Target, a type II toxin-antitoxin system HicB family antitoxin: MRKLTCYAWGRPGDWEAICVDYDLPAQGETLDEVRRELADAVDTYLEYVADLPASERQAFLNRKAPLSLRLRLSLESKASQVLTALRLTSDRGGLARARFVVTPTA

Starting nanobody, numbered sequentially rather than by an antibody scheme: QVKLEESGGGLVQAGGSLRLSCAASGRLSNFILVGWFRQTPGKERELVAAIRILSGSTHYADSVKGRFTISRDNAKSTVYLQMNSLKPEDTAVYYCAALAYRPPKLYWGPGTQVTVSS

In silico complex, binder last:
Amino acid sequence: MRKLTCYAWGRPGDWEAICVDYDLPAQGETLDEVRRELADAVDTYLEYVADLPASERQAFLNRKAPLSLRLRLSLESKASQVLTALRLTSDRGGLARARFVVTPTA
Amino acid sequence: QVKLEESGGGLVQAGGSLRLSCAASGRLSNFILVGWFRQTPGKERELVAAIRILSGSTHYADSVKGRFTISRDNAKSTVYLQMNSLKPEDTAVYYCAALAYRPPKLYWGPGTQVTVSS
């Protein structure tokens, strides 16, 4: 099973997410919603890529989010984890952030 | 239902320019990506250019890099292909294609002919 690296960030009512392995975005009102929307988007993308002519599939399967974005999201997620572990964040400190894995069902 | 309509095709002399437009029903944000494919008789359809709607990231086939530019206008629900320095080998039917995720489907326009005379 391939594990796909994903990030989410937001405030209540306004969450965004990305699967960096396929450069796939999602939006939602809660963290749980945006995780579900992103997993659904990944499954839809892979089903559709499987239906493309063979010559076109690799352009879609090898299309990661830009390296600079992947590095930024990774660093911001780690920084958020460290600040939370040290109890240095406040309610006014910034966006909530999460890193998570999506495993395609197909 | 998603509906895509191309416009802007036609006959042009080599070295000339055309701008193709792809108008989508509904908002462009309903799509993961929108792109242009082209096909000549007897050959497989090939990807020309694509743009990921949310990020604005673009992809170009090697044969058109530096000559073609894909862009989007979210307010008009339209994706453009600016084709400069056209060559006779660019002659093809150009199709707009959009990958939606609700429902999970690749939608195609009817195509527009581009003919580049030498």
């Amino acid at each position: 099973m391939r594990k796909l690296t994903c990030y989410a960030w937001g405030r209540p009512g306004d969450w965004e997410a990305i699967c960096v392995d396929y450069d796939l975005p999602a939006q939602g009102e809660t963290l749980d919603e945006v995780r579900r929307e992103l997993a659904d988007a990944v499954d839809t993308y892979l089903e559709y890529v499987a239906d493309l002519p063979a010559s076109e599939r690799q352009a879609f399967l090898n299309r990661k989010a830009p390296l600079s974005l992947r590095l930024r999201l990774s660093l911001e997620s780690k920084a958020s984890q460290v600040l939370t572990a040290l109890r240095l964040t406040s309610d006014r400190g910034g966006l909530a952030r999460a890193r998570f894995v999506v495993t395609p069902t197909a | 239902q998603v509906k895509l309509e191309e416009s802007g095709g036609g006959l042009v002399q080599a070295g000339g320019s055309l701008r193709l437009s792809c108008a989508a029903s509904g908002r462009l944000s309903n799509f993961i990506l929108v792109g242009w494919f082209r096909q000549t008789p007897g050959k497989e359809r090939e990807l020309v250019a694509a743009i990921r709607i949310l990020s604005g990231s673009t992809h170009y086939a090697d044969s058109v890099k530096g000559r073609f530019t894909i862009s989007r206008d979210n307010a008009k629900s339209t994706v453009y292909l600016q084709m400069n320095s056209l060559k006779p080998e660019d002659t093809a039917v150009y199709y707009c294609a959009a990958l939606a995720y609700r429902p999970p489907k690749l939608y195609w326009g009817p195509g527009t002919q581009v003919t580049v005379s030498s």

All structures and outcomes here are computed predictions, and none was checked by experiment.

The first candidate made Ser55Gly + Leu106Tyr in the binder's CDR2 and CDR3. The modeled complex suggested that these edits, versus the starting design, loosened binding to the target. Neither molecule could be placed reliably on the target, so there were no dependable contacts to explain the difference. The starting design remained the current lead.

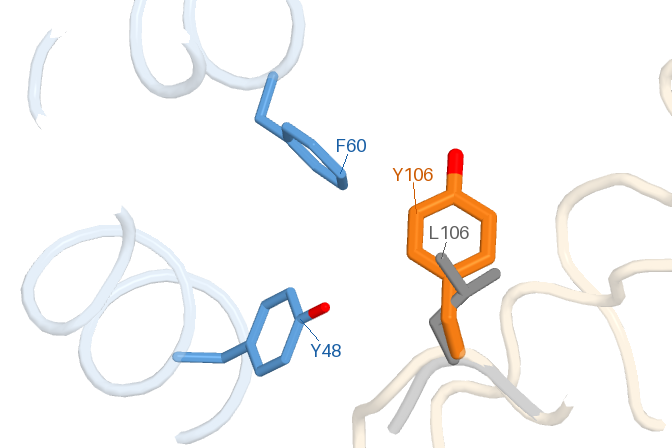
Leu106Tyr near target Tyr48 and Phe60, with the old binder laid onto the new pose, the old side chain in gray, the new one in orange and target residues in blue. Throughout, dashed lines are the polar contacts of just the one model drawn; the text follows the consensus of the predictions, so the two can differ.

What the Leu33Met + Arg52Tyr candidate did to predicted binding, relative to the current lead, was reduce it. It put a more flexible hydrophobic side chain in CDR1 and traded a positive charge in CDR2 for an aromatic ring. The binding mode was uncertain before and after, leaving the cause open.

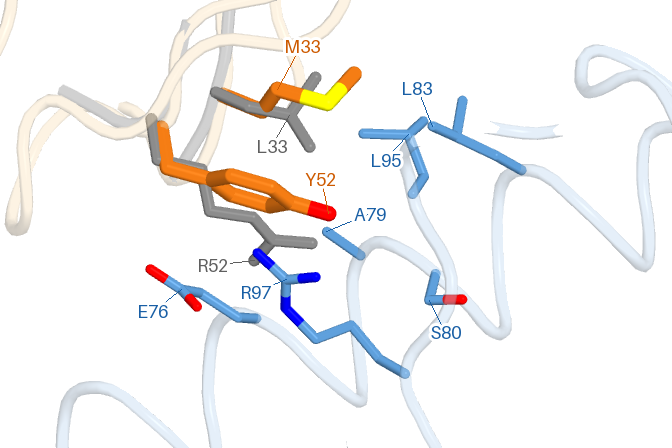
Leu33Met + Arg52Tyr with target Glu76, Leu83, Leu95 and Arg97, the old binder laid onto the new pose.

The Tyr101Phe + Leu106Asp candidate looked, in the model, like a worse binder than the current lead. CDR3 lost a hydroxyl group and gained an acid in place of a leucine. No trustworthy pose emerged against which to judge either change.

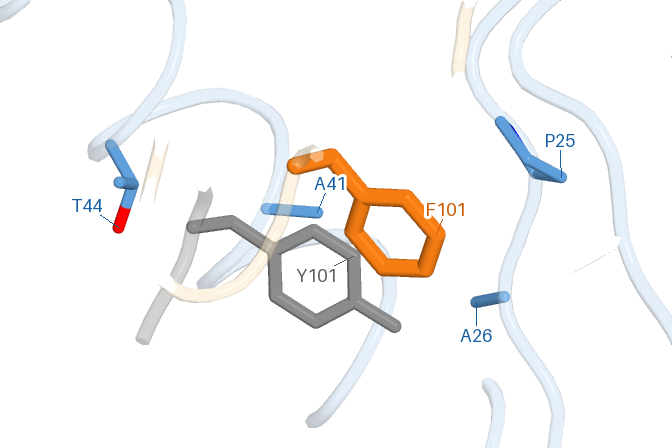
Tyr101Phe beside target Pro25, Ala26, Ala41 and Thr44.

Due to Arg52Asn + Ser57Arg, the predicted interaction was undermined relative to the current lead. The pair in effect moved an arginine along CDR2 without changing net charge. The binder's placement stayed unresolved, so no particular contact could be blamed.

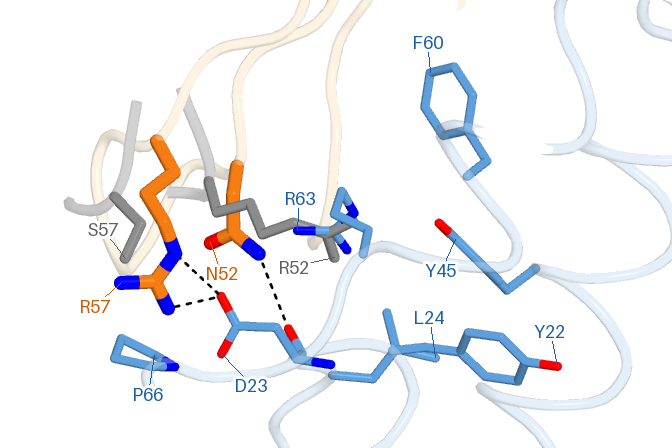
Arg52Asn + Ser57Arg among target Tyr22, Asp23, Tyr45, Phe60 and Arg63.

With Leu99Arg + Leu106Thr in place, computed binding fell below that of the current lead. Both CDR3 leucines gave way to more polar residues. Losing hydrophobic surface may have mattered, but there was no settled pose to support that reading.

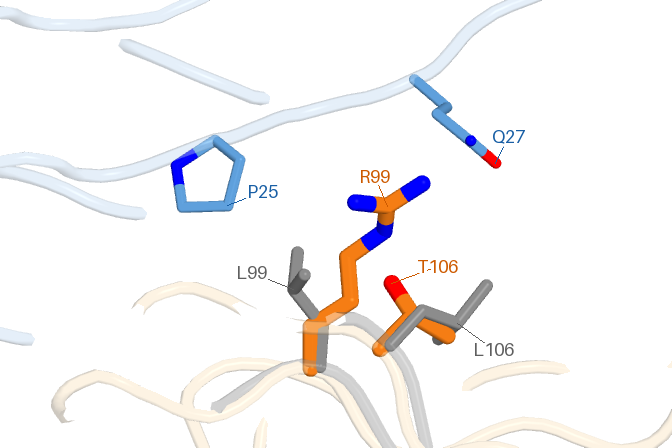
Leu99Arg + Leu106Thr with target Pro25 and Gln27, the old binder laid onto the new pose.

After Arg102His + Lys105Phe, modeled binding of the target deteriorated compared with the current lead. Rings replaced long, basic side chains in CDR3, lowering its positive charge. Once more the complex was too uncertain to interpret, and the starting sequence was kept.

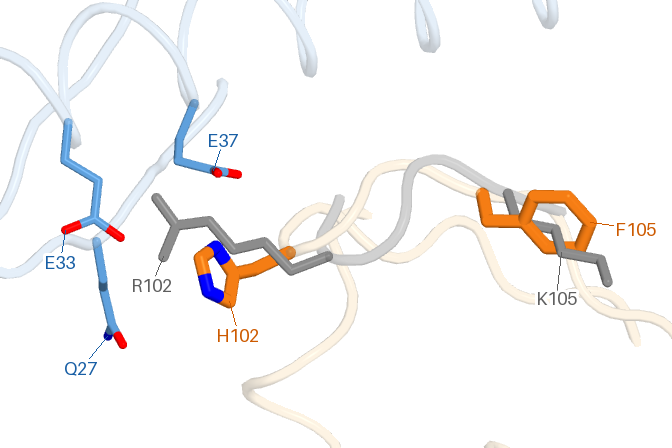
Arg102His + Lys105Phe with target Gln27, Glu33 and Glu37, the old binder laid onto the new pose.

The modeled complex suggested that Pro104Ala + Leu106Lys, versus the current lead, greatly tightened binding. The nanobody now took up a well-defined position. In CDR3, Ala104 rested against target Asp40 and Thr44, while Lys106 formed a salt bridge with target Asp51, all on a helical stretch of the target. Lysine offered that acid a complementary charge, which the tyrosine, aspartate and threonine tried earlier could not, and removing the proline may have let the loop adapt to the helix. The contributions could not be separated, and both edits were carried forward in the new current lead.

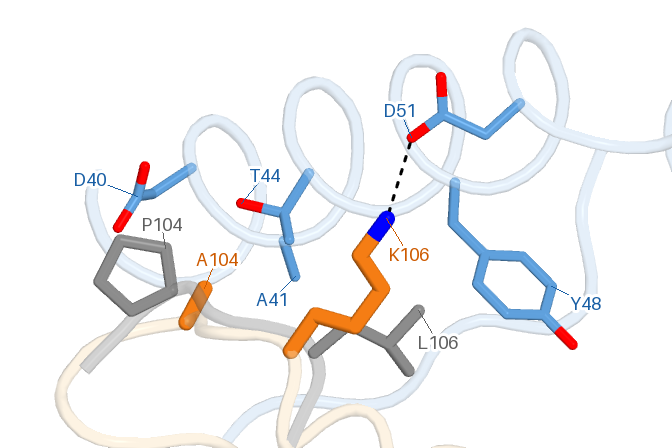
Pro104Ala + Leu106Lys with target Asp40, Thr44, Tyr48 and Asp51, the old binder laid onto the new pose.

What Arg52Thr + Leu54Met did to predicted binding, relative to the current lead, was reduce it. In CDR2, Arg52 had hydrogen-bonded to the backbone of target Tyr22 and Asp23 and to target Tyr45. It had also lain against target Asp23, Tyr45 and Arg63, despite sharing a positive charge with the last. Thr52 offered only a hydrogen bond to Arg63, while Met54 touched target Pro25 as leucine had. Elsewhere, binder Leu47 and Ser57 lost their contacts with target Glu56 and Arg63, respectively. Threonine was probably too short to reproduce the arginine's network.

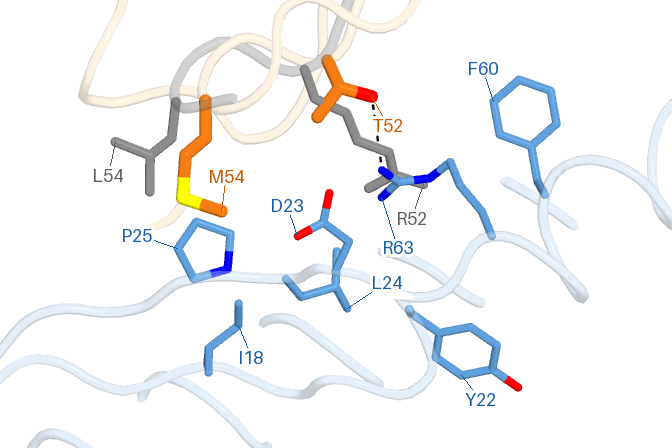
Arg52Thr + Leu54Met beside target Tyr22, Asp23, Pro25 and Arg63.

The Arg52Pro + Ser57Lys candidate looked like a far worse binder than the current lead in the prediction. The lead had the Arg52 network and a hydrogen bond from Ser57 to target Arg63, whereas this candidate had no reliable placement. Proline cannot donate hydrogen bonds, and a lysine at 57 might have been repelled by Arg63, so either edit could have contributed.

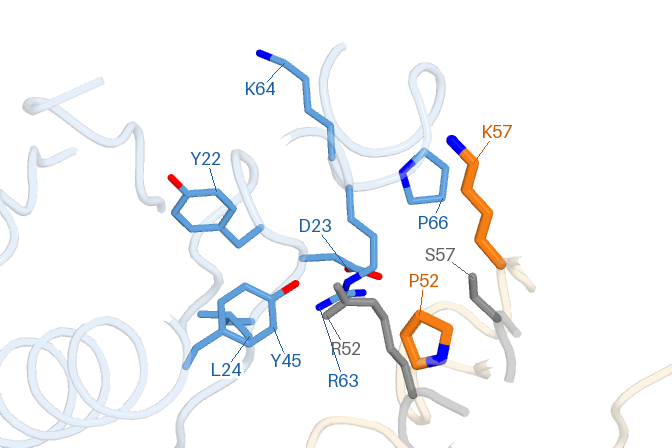
Arg52Pro + Ser57Lys with target Tyr22, Asp23, Tyr45, Arg63 and Lys64.

Due to Ile32Phe + His59Met, the modeled interaction was undermined compared with the current lead. In CDR1, Ile32 had touched target Ala41, and the larger Phe32 also reached Leu24, Thr44 and Tyr45. In CDR2, His59 had hydrogen-bonded to target Glu56 and leaned on Phe60; Met59 lay against target Ala59, Phe60 and Arg63 without that bond. Binder Leu47 swapped its packing against Glu56 for a backbone hydrogen bond, binder Thr58 gained a backbone bond to Arg63, and binder Glu46 came close to Glu56. The lost histidine bond and the approach of like charges may have outweighed the added packing.

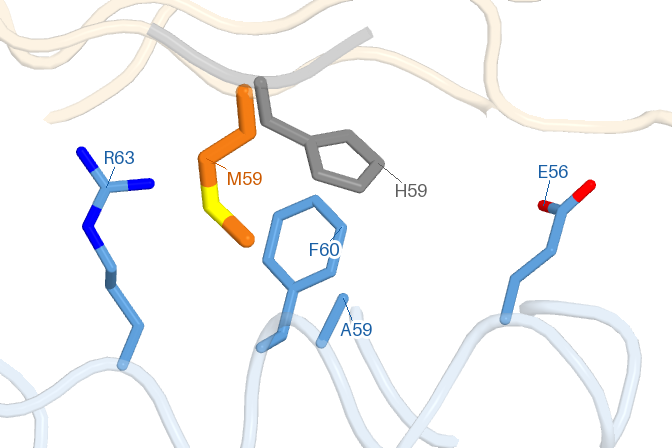
His59Met beside target Glu56, Ala59, Phe60 and Arg63.

With Arg52Ser + Leu99Glu in place, predicted binding fell far below that of the current lead, and the pose became uncertain. Besides removing the Arg52 hydrogen bonds, the edits replaced a CDR3 leucine that had nestled against target Thr44, Tyr45 and Tyr48. Burying a carboxylate on that largely aromatic patch would probably be costly, although its share of the loss was not isolated.

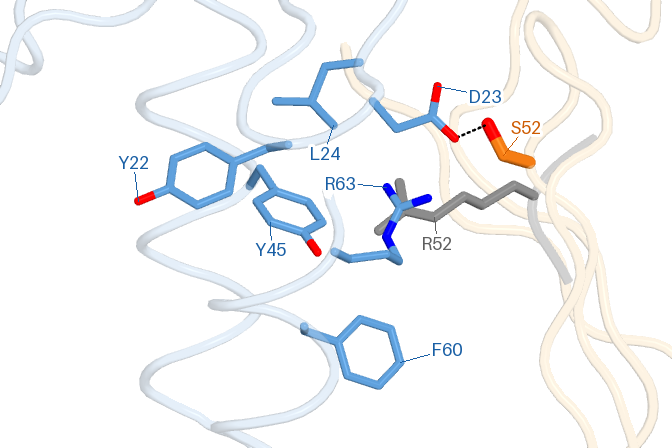
Arg52Ser with target Tyr22, Asp23, Tyr45 and Arg63.

After Tyr101Ile + Lys106Tyr, computed binding deteriorated relative to the current lead. Binder Ile101 still met target Pro25 and Ala26 but lacked the tyrosine's hydrogen bond to the Pro25 backbone. Binder Tyr106 lay against target Thr44, giving up the salt bridge with Asp51. Binder Leu47 and Leu99 also lost contact with target Glu56 and Tyr48, respectively. Packing alone seemed a poor substitute for the polar interactions of CDR3.

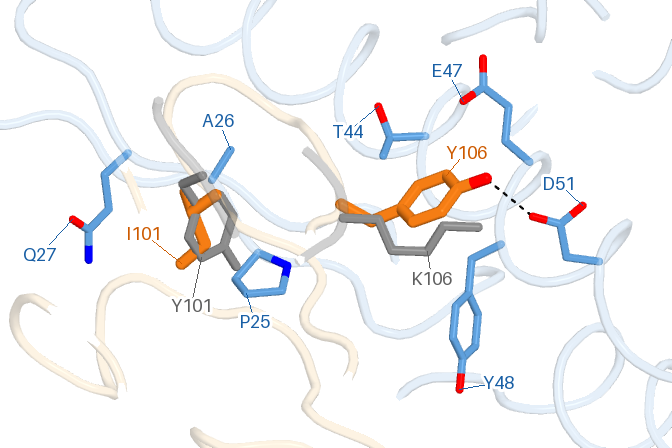
Tyr101Ile + Lys106Tyr beside target Pro25, Ala26, Thr44, Tyr48 and Asp51.

The modeled complex suggested that Ser29Asp + Leu54Ile, versus the current lead, tightened binding by a wide margin. The contacts did not explain this. Neither serine nor aspartate at CDR1 position 29 engaged the target consistently, and Ile54 in CDR2 sat against target Pro25 just as leucine had. An effect on loop shape or overall charge was possible but unproven. This candidate became the current lead, with both edits retained.

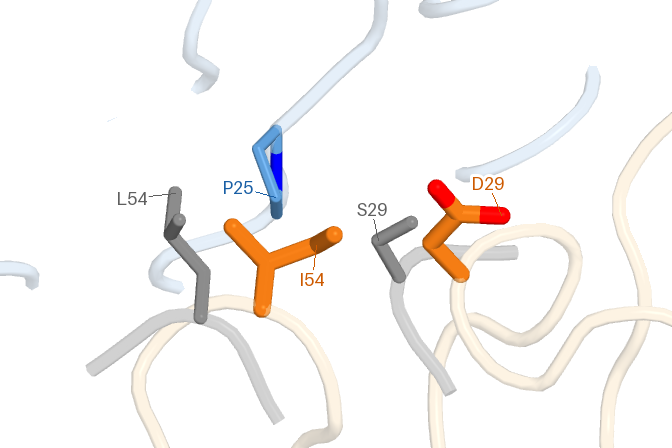
Ser29Asp + Leu54Ile shown with target Pro25.

What Leu99Tyr + Lys105Tyr did to expected binding, relative to the current lead, was reduce it sharply. Binder Tyr99 kept the leucine's contacts with target Thr44 and Tyr48 and added a hydrogen bond to Asp51, but no longer met Tyr45. Binder Lys105 had only grazed Thr44, and Tyr105 found no lasting partner. Binder Tyr101 lost both its bond and its packing to target Pro25, and binder Leu47 parted from target Glu56. The bulkier residue at 99 may have displaced the loop.

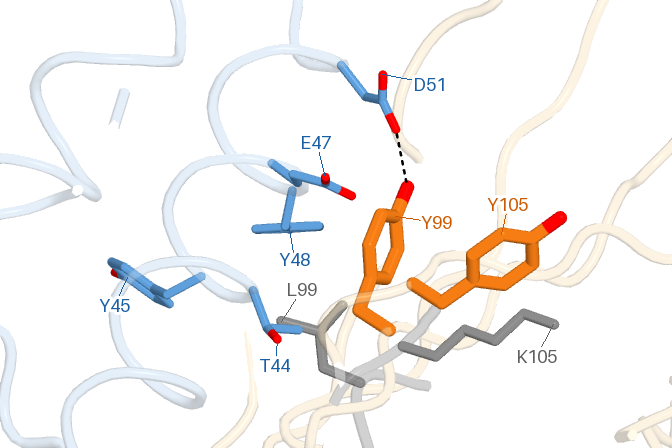
Leu99Tyr + Lys105Tyr beside target Thr44, Tyr45, Tyr48 and Asp51.

The Arg52Ser + Ala104Arg candidate was predicted to be a much worse binder than the current lead, and it could not be positioned with confidence. Binder Ala104 had fitted against target Asp40, with its backbone hydrogen-bonded to target Thr44. An arginine might pair with that acid, but it might equally be too large for so close an approach. The simultaneous loss of Arg52 could also have accounted for the result.

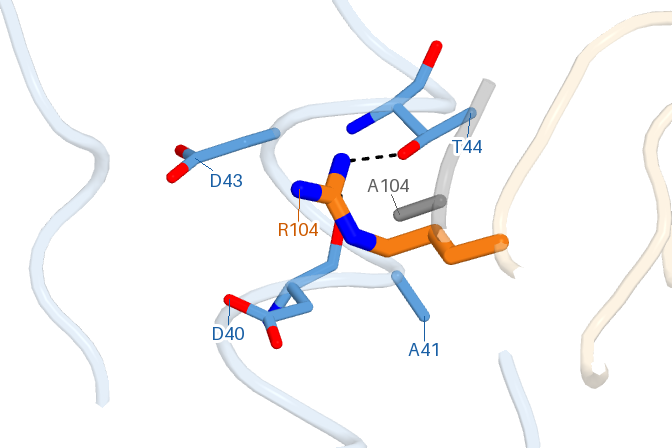
Ala104Arg with target Asp40, Ala41, Asp43 and Thr44.

Due to Tyr101Ser + Lys105Arg, the computed interaction was severely undermined relative to the current lead. Binder Tyr101 had covered target Pro25, Ala26 and Ala41 and bonded to the Pro25 backbone, whereas Ser101 made no persistent contact. Arg105, like the lysine, merely brushed target Thr44. Binder Ala104 gained contact with Ala41, but binder Ile32, Arg52 and Ile54 lost their packing against target Ala41, Tyr45 and Pro25, respectively. This suggested that the tyrosine also helped seat the neighboring loops.

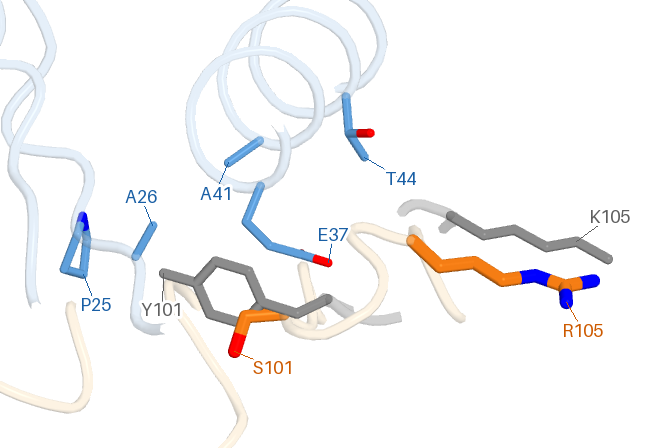
Tyr101Ser + Lys105Arg beside target Pro25, Ala26, Glu37, Ala41 and Thr44.

With Ile32Glu + Lys106Val in place, modeled binding fell steeply from that of the current lead, and no clear binding mode remained. Binder Ile32 had contacted the nonpolar target Ala41, while Lys106 had run along target Tyr48 and paired with Asp51. The edits put a charge at a hydrophobic contact and took one from a salt bridge, and both were plausible causes.

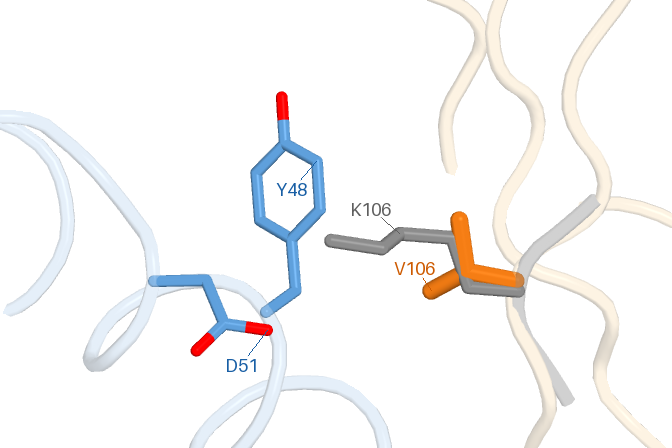
Lys106Val with target Tyr48 and Asp51, the candidate laid onto the earlier design's pose.

After Ser57Asp + Ala100Ser, predicted binding of the target improved over the current lead. In CDR2, the hydrogen bond from Ser57 to target Arg63 became a salt bridge from Asp57. The acid may also have eased the repulsion between Arg63 and binder Arg52. In CDR3, Ala100 had made no regular contact and Ser100 only skimmed target Thr44. Asp57 was therefore the likelier contributor, though it was not tested alone. Both edits passed into the current lead.

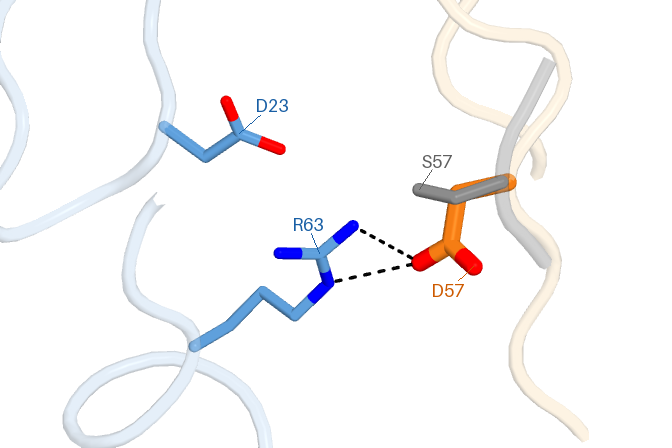
Ser57Asp beside target Asp23 and Arg63.

The modeled complex suggested that Ala50Gly + Arg52Thr, versus the current lead, greatly loosened binding. The pose was no longer dependable. In CDR2, Ala50 had made only glancing contact with target Tyr48 and Phe60, whereas Arg52 had hydrogen-bonded to target Tyr22, Asp23 and Tyr45. Losing the arginine was the more obvious explanation, although glycine may also have made the backbone too flexible. Neither edit was kept.

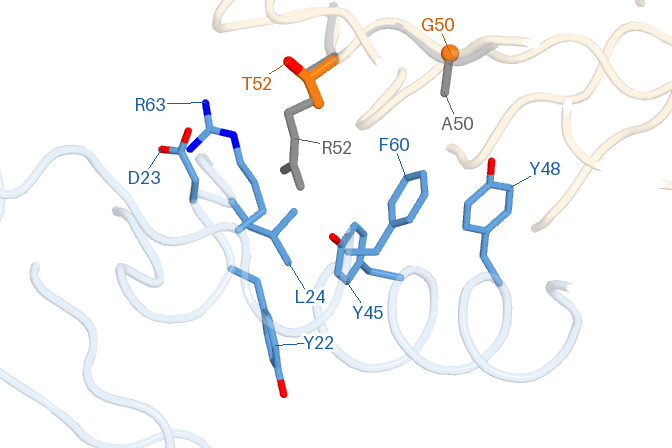
Ala50Gly + Arg52Thr with target Tyr22, Asp23, Tyr45, Tyr48, Phe60 and Arg63, the candidate laid onto the earlier design's pose.

The best design overall carried Ser29Asp + Leu54Ile + Ser57Asp + Ala100Ser + Pro104Ala + Leu106Lys. It was predicted to bind far better than the starting nanobody, through a confidently modeled interface.

Final sequence: QVKLEESGGGLVQAGGSLRLSCAASGRLDNFILVGWFRQTPGKERELVAAIRIISGDTHYADSVKGRFTISRDNAKSTVYLQMNSLKPEDTAVYYCAALSYRPAKKYWGPGTQVTVSS

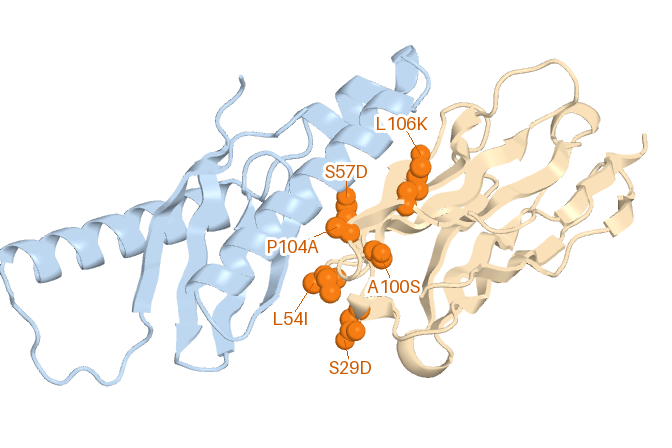
The whole final complex, with the target in pale blue, the binder in pale orange and the side chains that differ from the start as orange spheres.

The predictions favored a binder with a hydrophobic center and well-matched charges around it. In the center, binder Leu99 met target Thr44, Tyr45 and Tyr48, and binder Ile32 met target Ala41. Binder Leu33 and the framework residues Phe37 and Leu47 together covered target Tyr48, Leu52 and Phe60. Around these, the favored binder residues were lysine at 106 for target Asp51, arginine at 102 for Glu33 and Glu37, aspartate at 57 for Arg63 and histidine at 59 for a hydrogen bond to Glu56.

Along target Tyr22 to Ala26, the predictions favored long hydrogen-bond donors able to reach the backbone, namely binder Arg52 and Tyr101, with Ile54 resting on target Pro25. A small residue at binder position 104 and aspartate at 29 each accompanied a large predicted gain, though neither was isolated.

Every candidate that replaced Arg52 or Tyr101 was predicted to bind worse. The predictions also argued against a charge or an aromatic ring at binder positions 32 and 99, a basic residue at 57, and giving up Lys106. Because edits always came in pairs, these preferences are inferences, and the most consistently supported was to keep arginine at binder position 52.